Editing a nanobody against glycerol-3-phosphate cytidylyltransferase

A leucine on a surface helix, ringed by nanobody side chains, was the most distinctive residue of this site on glycerol-3-phosphate cytidylyltransferase from Pseudomonadota. All structures and binding effects described here were computed, and none was measured.

Target sequence: MTRVLVDMSLTLFHHGHVRLLKKAAELGHVTVALTIDEEIKRVKGFVPPLKFEQRKEIALSIRYVDEVIPCNWLIDESFLDLHKIDLLVHGEDYENSVPDHRTVIFPRTEGISSSLLRNDVFN

Starting nanobody (VHH): QLQLVESGGGLVQAGGSLRLSCTASGSTDTMGWFRQGPGKEREFVASINGSGINTYYVDSVKGRFTISRDNAKNTLYLQMNSLKSEDTAVYYCAAEAIVGGRFQIHWGKGTRVTVSS

Computed backbone of the complex, before any changes:
């Protein structure tokens, strides 16, 4: 079975996250790579109101999620390999260091712009 | 800052067994084994999560290799049975740990496994 990674911080959880996870589950086994507190602070400049363990509890309650692991903000190929992940699944506005053939992009608002499929950075 | 030291490599005949060890200088999350054969890219072999419950294997070693860990000793193991010439490689320990507020993969220097005829 294909093993799929979806990276997310879940500092502001919404139905767009659920839709992305549902699409990822159609590809196979879903692992959420959940951004650690220190990386959220480093990148976004605030301490997350819910800490990693609380955000993990929420992520594991989502029926499409099979596993949750900690991660940095930026996912690279060594991370995928260590966790035996086949594909990284992104929303359109995320950045990564993974080769294109190991990524799948889903549009946030139902396939709106092809320019978002090119991984334009919006952080 | 985190040190990983592999041991247990050596020369073995096909069909034989070896047990690799990797001792970490501190606490780790997910750990794994990678290998690099002559003239090849480094490839994933097996991994195990921090609790030791979840394990993963590359298909070519499944059923022959067993990954395990002893968290009291900060030590990772790879039991390699029914060895084949294709298993000849330098085996590297990898471990995830937080260092300086960054979640990183750390690598050992490797231990050589040679499987003859």
């Amino acid at each position: 079975m294909t093993r799929v990674l979806v990276d997310m911080s879940l500092t502001l959880f919404h139905h767009g996250h659920v839709r992305l996870l549902k699409k990822a589950a159609e590809l196979g086994h879903v692992t959420v790579a959940l951004t650690i507190d220190e990386e959220i602070k480093r990148v976004k400049g605030f301490v997350p109101p819910l800490k990693f363990e609380q955000r993990k509890e929420i992520a594991l309650s989502i029926r499409y999620v099979d596993e949750v692991i900690p991660c940095n903000w930026l996912i690279d190929e060594s991370f995928l390999d260590l966790h035996k992940i086949d594909l990284l699944v992104h929303g359109e506005d995320y950045e990564n260091s993974v080769p294109d053939h190991r990524t799948v992009i889903f549009p946030r608002t139902e396939g709106i712009s092809s320019s978002l499929l090119r991984n334009d950075v919006f952080n | 800052q985190l040190q990983l030291v592999e041991s247990g490599g050596g020369l073995v005949q096909a069909g034989g067994s070896l047990r690799l060890s990797c001792t970490a200088s501190g606490s780790t999350d997910t750990m794994g084994w990678f290998r690099q054969g002559p003239g090849k890219e480094r490839e994933f072999v097996a991994s195990i999560n921090g609790s030791g419950i979840n394990t993963y294997y590359v298909d070519s070693v499944k059923g022959r290799f067993t990954i395990s860990r002893d968290n009291a000793k900060n030590t990772l193991y790879l039991q390699m049975n029914s060895l084949k010439s294709e298993d000849t490689a330098v085996y590297y320990c990898a471990a995830e740990a937080i260092v300086g507020g960054r979640f990183q993969i750390h690598w050992g220097k490797g231990t050589r496994v040679t499987v003859s005829s």

Residues were numbered sequentially along each chain, without an antibody scheme. The leucine, target Leu82, lay against binder Thr30, Phe34, Phe44, Ser47, Glu96 and Ile105. Each candidate was built from, and compared with, the best design so far, called the baseline.

S47L in the binder likely made it far poorer than the baseline. Ser47 had rested against target Leu82 and hydrogen-bonded to its backbone, whereas the variant could not be placed reliably on the target. A leucine side chain cannot make that bond and was probably too bulky for the space.

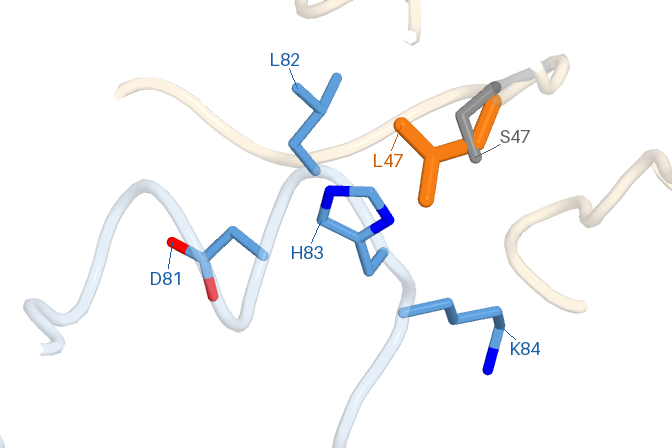
S47L is overlaid on the earlier pose near target Leu82 and His83, with the old side chain gray, the new one orange and target residues blue. The close-ups each come from a single predicted structure, whose polar contacts are dashed; the text counts only contacts that most of the models share.

Y56W likely left complex formation about unchanged and was not kept. Binder Tyr56 had lain against target Arg3 and Lys84 and hydrogen-bonded to Glu67, while tryptophan retained only Lys84. New contacts from binder Ile105 to target Phe79 and binder Trp107 to target Ser78 may have offset the losses.

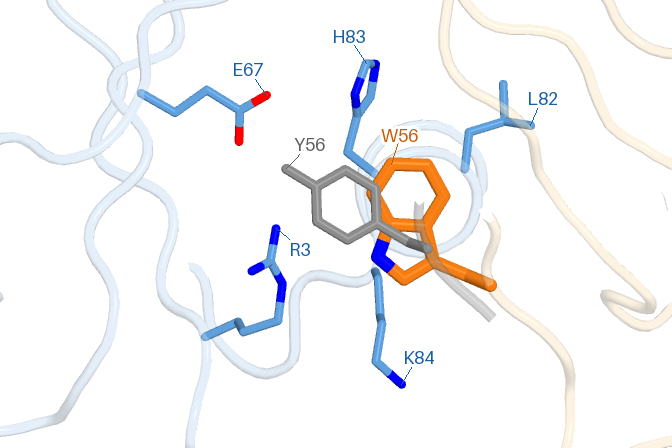
Y56W is shown with target Arg3, Glu67 and Lys84.

In silico, the N54R variant's affinity improved over the baseline. Binder Asn54 had only grazed target Glu67, but arginine lay along this strand residue and formed a salt bridge with it. Its greater reach and positive charge plausibly suited the carboxylate, and N54R joined the baseline.

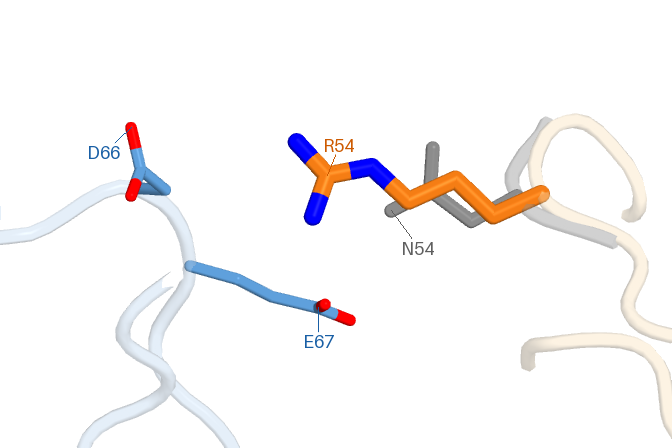
N54R is shown with target Asp66 and Glu67.

Y56N likely gave a poorer binder than the baseline. Tyrosine had hydrogen-bonded to target Arg3 and Glu67 and leaned on Arg3 and Lys84, and asparagine kept only the Lys84 contact. It was probably too short to span these residues.

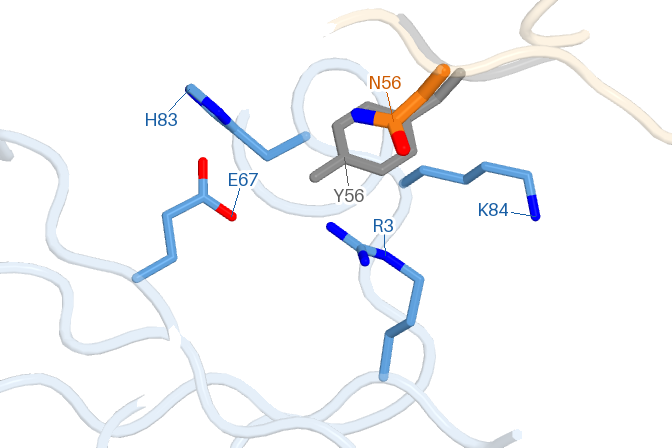
Y56N is shown with target Arg3, Glu67 and Lys84.

E96L likely favored complex formation and was carried forward. Binder Glu96 had touched target Leu82 and hydrogen-bonded to His83, whereas leucine settled against Phe79 on the same helix. A nonpolar side chain may have avoided the cost of partly burying a charge in this hydrophobic patch. Binder Thr30 also gained a hydrogen bond to target His83, and binder Arg54 gained one to the backbone of target Asp66. Meanwhile, binder Phe44 lost contact with target Asp81 and Leu82, and binder Tyr56 lost its bond to target Arg3.

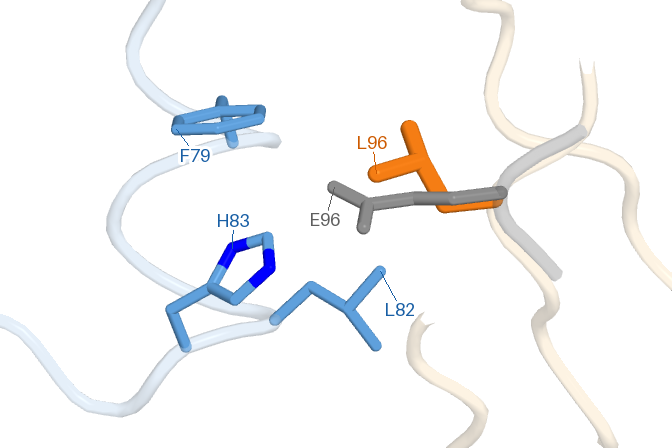
E96L is shown with target Phe79, Leu82 and His83.

The F103V variant's computed affinity rose above the baseline's, and the edit was kept alongside N54R/E96L. Valine preserved phenylalanine's contacts with target Ile36, Pro70 and Cys71 and the backbone hydrogen bond to Asn72, and it also nestled against Asn72. Binder Leu96 now reached target Pro70 and Leu82, and binder Tyr56 regained its bond to target Arg3, although binder Ser47 eased away from Leu82. The smaller side chain may have let the neighboring surfaces fit more closely.

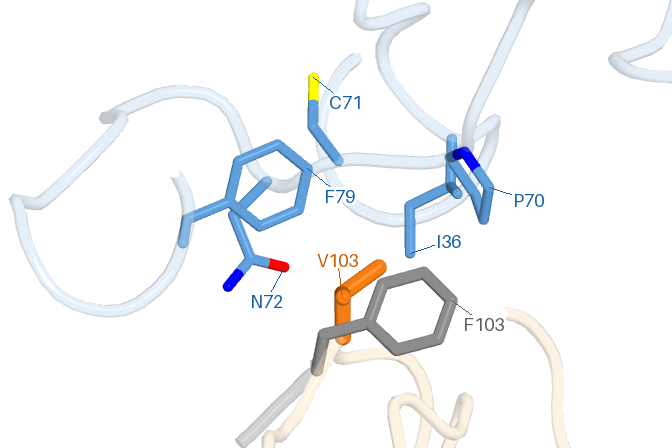
F103V is shown with target Ile36, Pro70, Cys71 and Asn72.

Y56W in this updated binder was likely on par with the baseline and was not adopted. Tryptophan stayed against target Arg3 and Lys84 but lost the hydrogen bonds to Arg3 and Glu67. Binder Arg54 traded close packing for a salt bridge with target Glu67, which may have compensated.

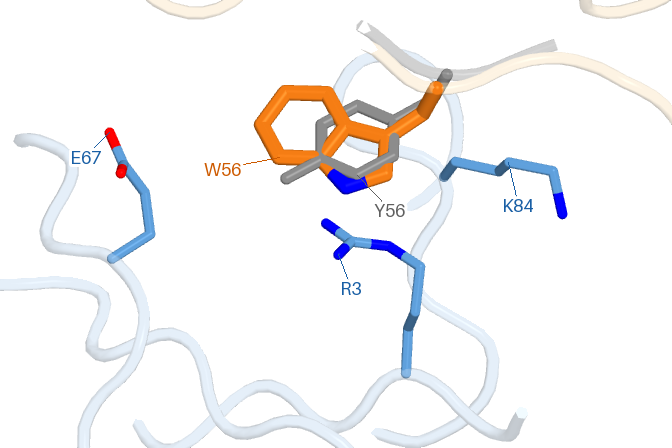
Y56W is shown beside target Arg3, Glu67 and Lys84.

V103L likely had little effect on complex formation, so valine stayed. Leucine held the contacts with target Ile36, Pro70 and Cys71 and the backbone bond to Asn72, though it no longer nestled against Asn72. Binder Leu96 lost touch with target Pro70, Leu82 and His83 at no evident cost. The patch apparently tolerated a somewhat larger aliphatic side chain.

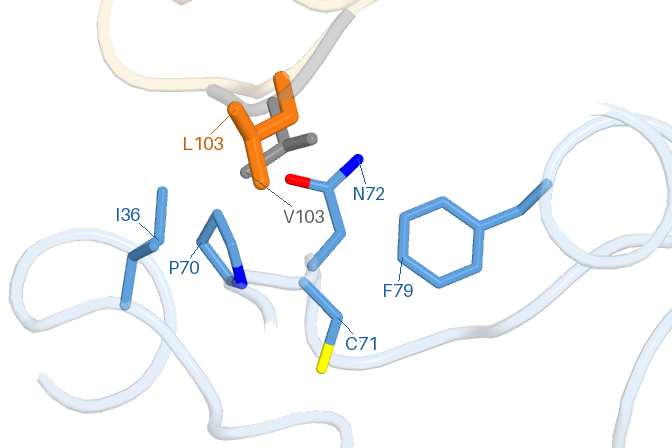
V103L is shown with target Ile36, Pro70, Cys71 and Asn72.

In silico, the I105T variant's affinity declined relative to the baseline. Binder Ile105 had covered target Ser78 and Leu82, which threonine hardly reached. The smaller, more polar side chain probably gave up useful hydrophobic contact along the helix.

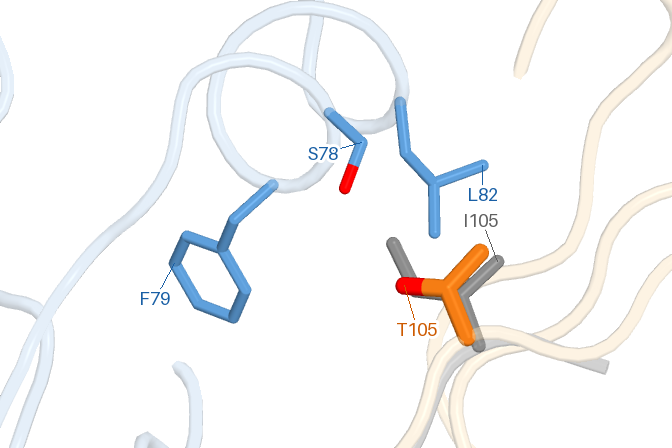
I105T is shown with target Ser78, Phe79 and Leu82.

L96D likely made the binder poorer than the baseline. Leucine had fitted among target Pro70, Phe79, Leu82 and His83, while aspartate was left with a Leu82 contact and a hydrogen bond to His83. Binder Ile105 picked up target Phe79, but binder Asp29 lost target Pro70. Together with the earlier glutamate, this suggested that nonpolar contact was worth more here than an acid's bond to the histidine.

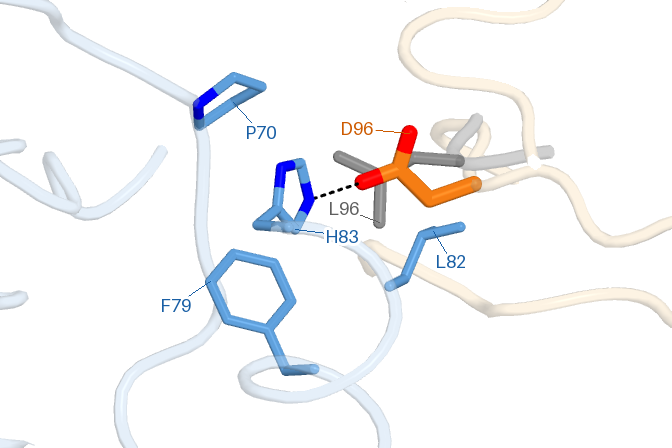
L96D is shown with target Pro70, Phe79, Leu82 and His83.

T30D likely disfavored complex formation. Aspartate kept threonine's contact and hydrogen bond with target His83 but lost Leu82. Binder Asp29 and Leu96 also parted from target Pro70, and Leu96 from His83. A carboxylate was probably a worse neighbor for the target leucine than threonine's methyl group.

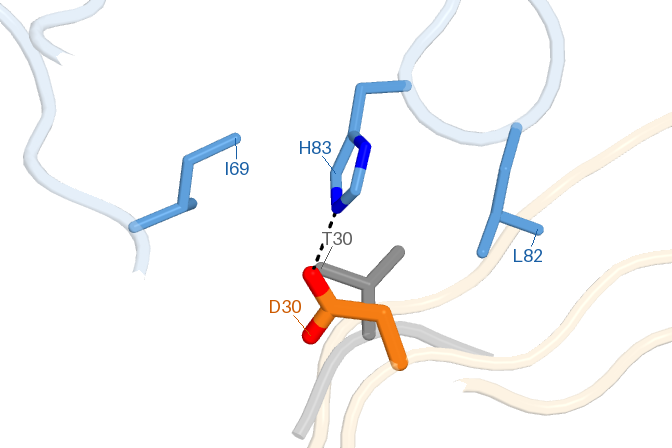
T30D is shown with target Ile69, Leu82 and His83.

The D29E variant's modelled affinity was on par with the baseline, and aspartate was retained. Both acids lay against target Pro70, a contact that binder Ile98 gained as binder Leu96 lost it. The extra methylene seemed only to redistribute contact around the proline.

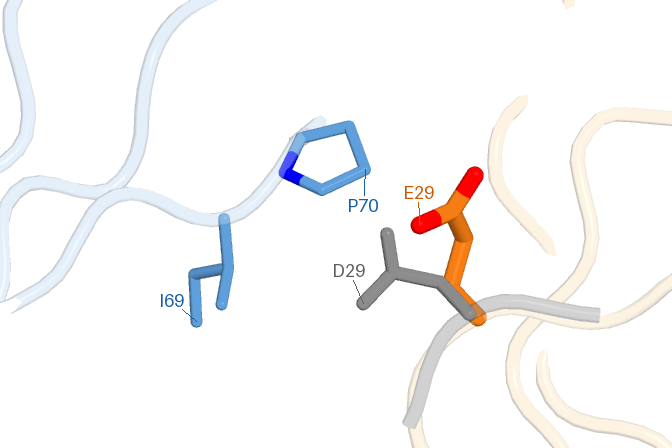
D29E is shown with target Ile69 and Pro70.

G32Y likely produced a far poorer binder than the baseline. Glycine had only brushed target Leu82, whereas tyrosine pressed against it and hydrogen-bonded to His83. Binder Thr30, however, lost its hold on both residues. New contacts appeared elsewhere, including a salt bridge from binder Asp29 to target Lys56. The ring probably crowded Thr30 off the helix and shifted the binder into a worse fit.

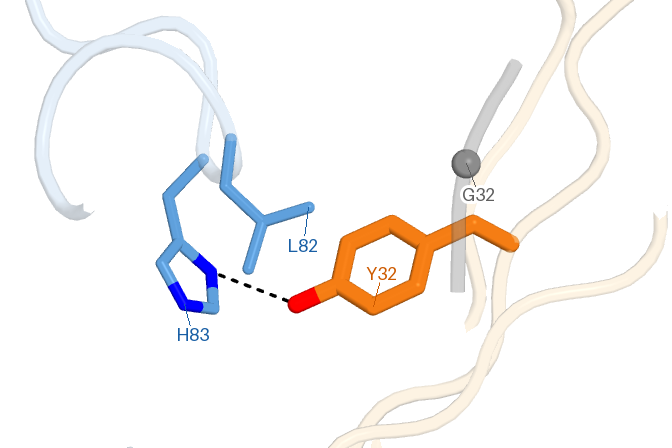
G32Y is shown with target Leu82 and His83.

V103W likely disfavored complex formation by a wide margin. Tryptophan still met target Ile36, Pro70 and Cys71 and kept the backbone bond to Asn72, but lacked valine's snug contact with Asn72. Binder Asp29 lost target Pro70, and binder Leu96 lost Pro70 and Leu82, while binder Ser47 regained contact with Leu82. Excess bulk was a plausible cause, but V103L had shed similar contacts harmlessly, so contacts alone did not explain the size of the drop.

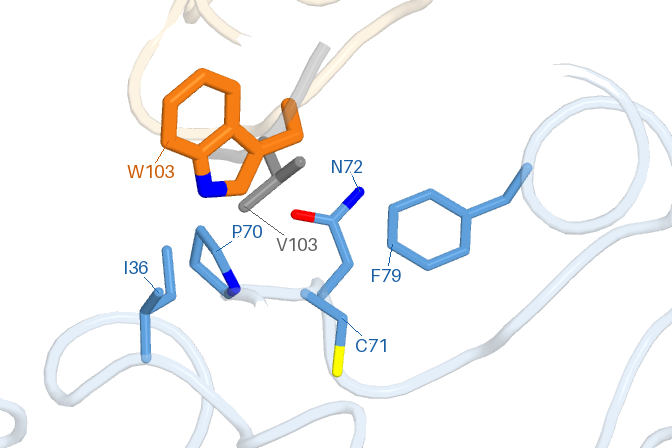
V103W is shown with target Ile36, Pro70, Cys71 and Asn72.

In silico, the Y56Q variant's affinity roughly matched the baseline, which kept its tyrosine. Glutamine lost the hydrogen bonds to target Arg3 and Glu67 but, unlike asparagine, still lay against both Arg3 and Lys84. Reach therefore appeared to matter more than those bonds.

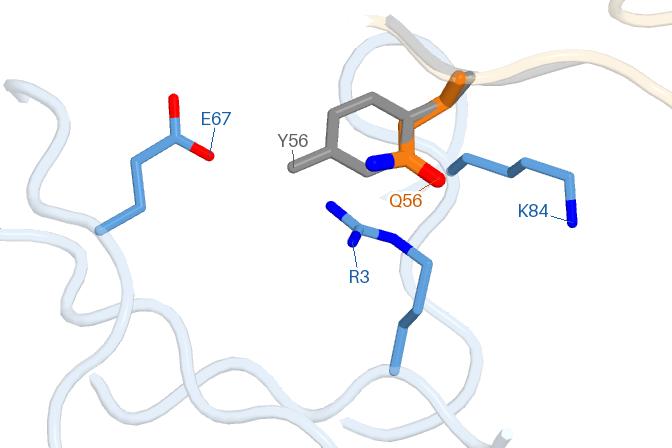
Y56Q is shown with target Arg3, Glu67 and Lys84.

Y56R in the binder was likely on par with the baseline and was not carried forward. Arginine kept the contacts with target Arg3 and Lys84, formed a salt bridge with Glu67, and touched His83 and hydrogen-bonded to its backbone. Binder Ser47 also regained contact with target Leu82. Placing a positive charge near Arg3, where tyrosine had made a hydrogen bond, may have cancelled these gains.

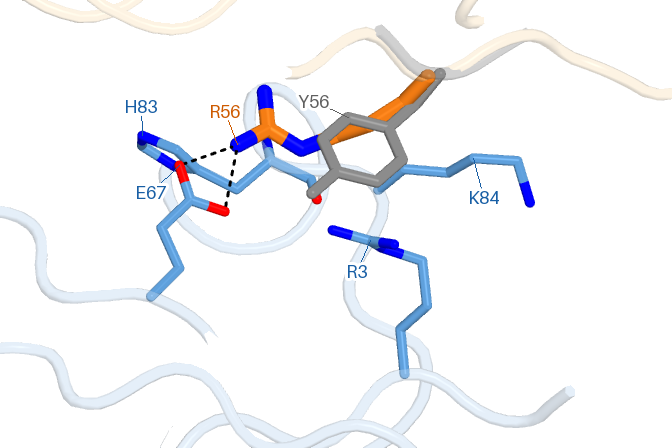
Y56R is shown with target Arg3, Glu67, His83 and Lys84.

The best design overall was N54R/E96L/F103V. It was predicted to bind far better than the starting nanobody, with a confidently modelled interface.

Final sequence: QLQLVESGGGLVQAGGSLRLSCTASGSTDTMGWFRQGPGKEREFVASINGSGIRTYYVDSVKGRFTISRDNAKNTLYLQMNSLKSEDTAVYYCAALAIVGGRVQIHWGKGTRVTVSS

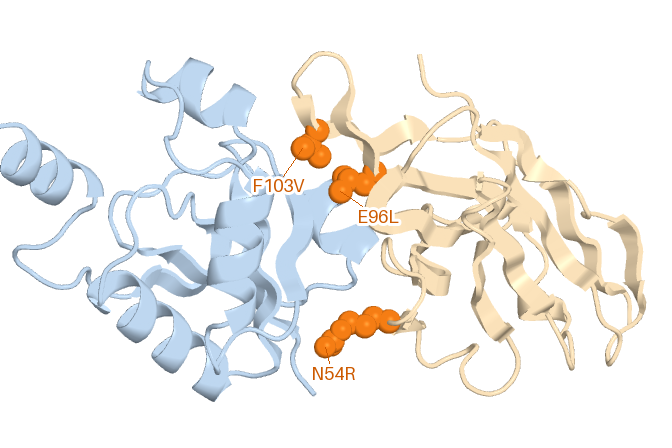
The whole final complex is shown with the target pale blue, the binder pale orange and the side chains of N54R/E96L/F103V as orange spheres.

The predictions favored a binder that met the helix around target Phe79, Leu82 and His83 with close-fitting, uncharged side chains. On the binder, that meant hydrophobic Leu96 and Ile105, small hydrogen-bonding Thr30 and Ser47, and the room left by Gly32. Binder Phe34 also covered target Leu82, but was never varied. Away from the helix, the predictions favored arginine at binder position 54 beside target Asp66 and Glu67, a side chain with more reach than asparagine at 56, and valine or leucine at 103 against target Ile36, Pro70 and Cys71. They disfavored acids at binder positions 30 and 96, bulk at 32 and 47, a smaller polar residue at 105, and aromatic rings at 103, especially tryptophan.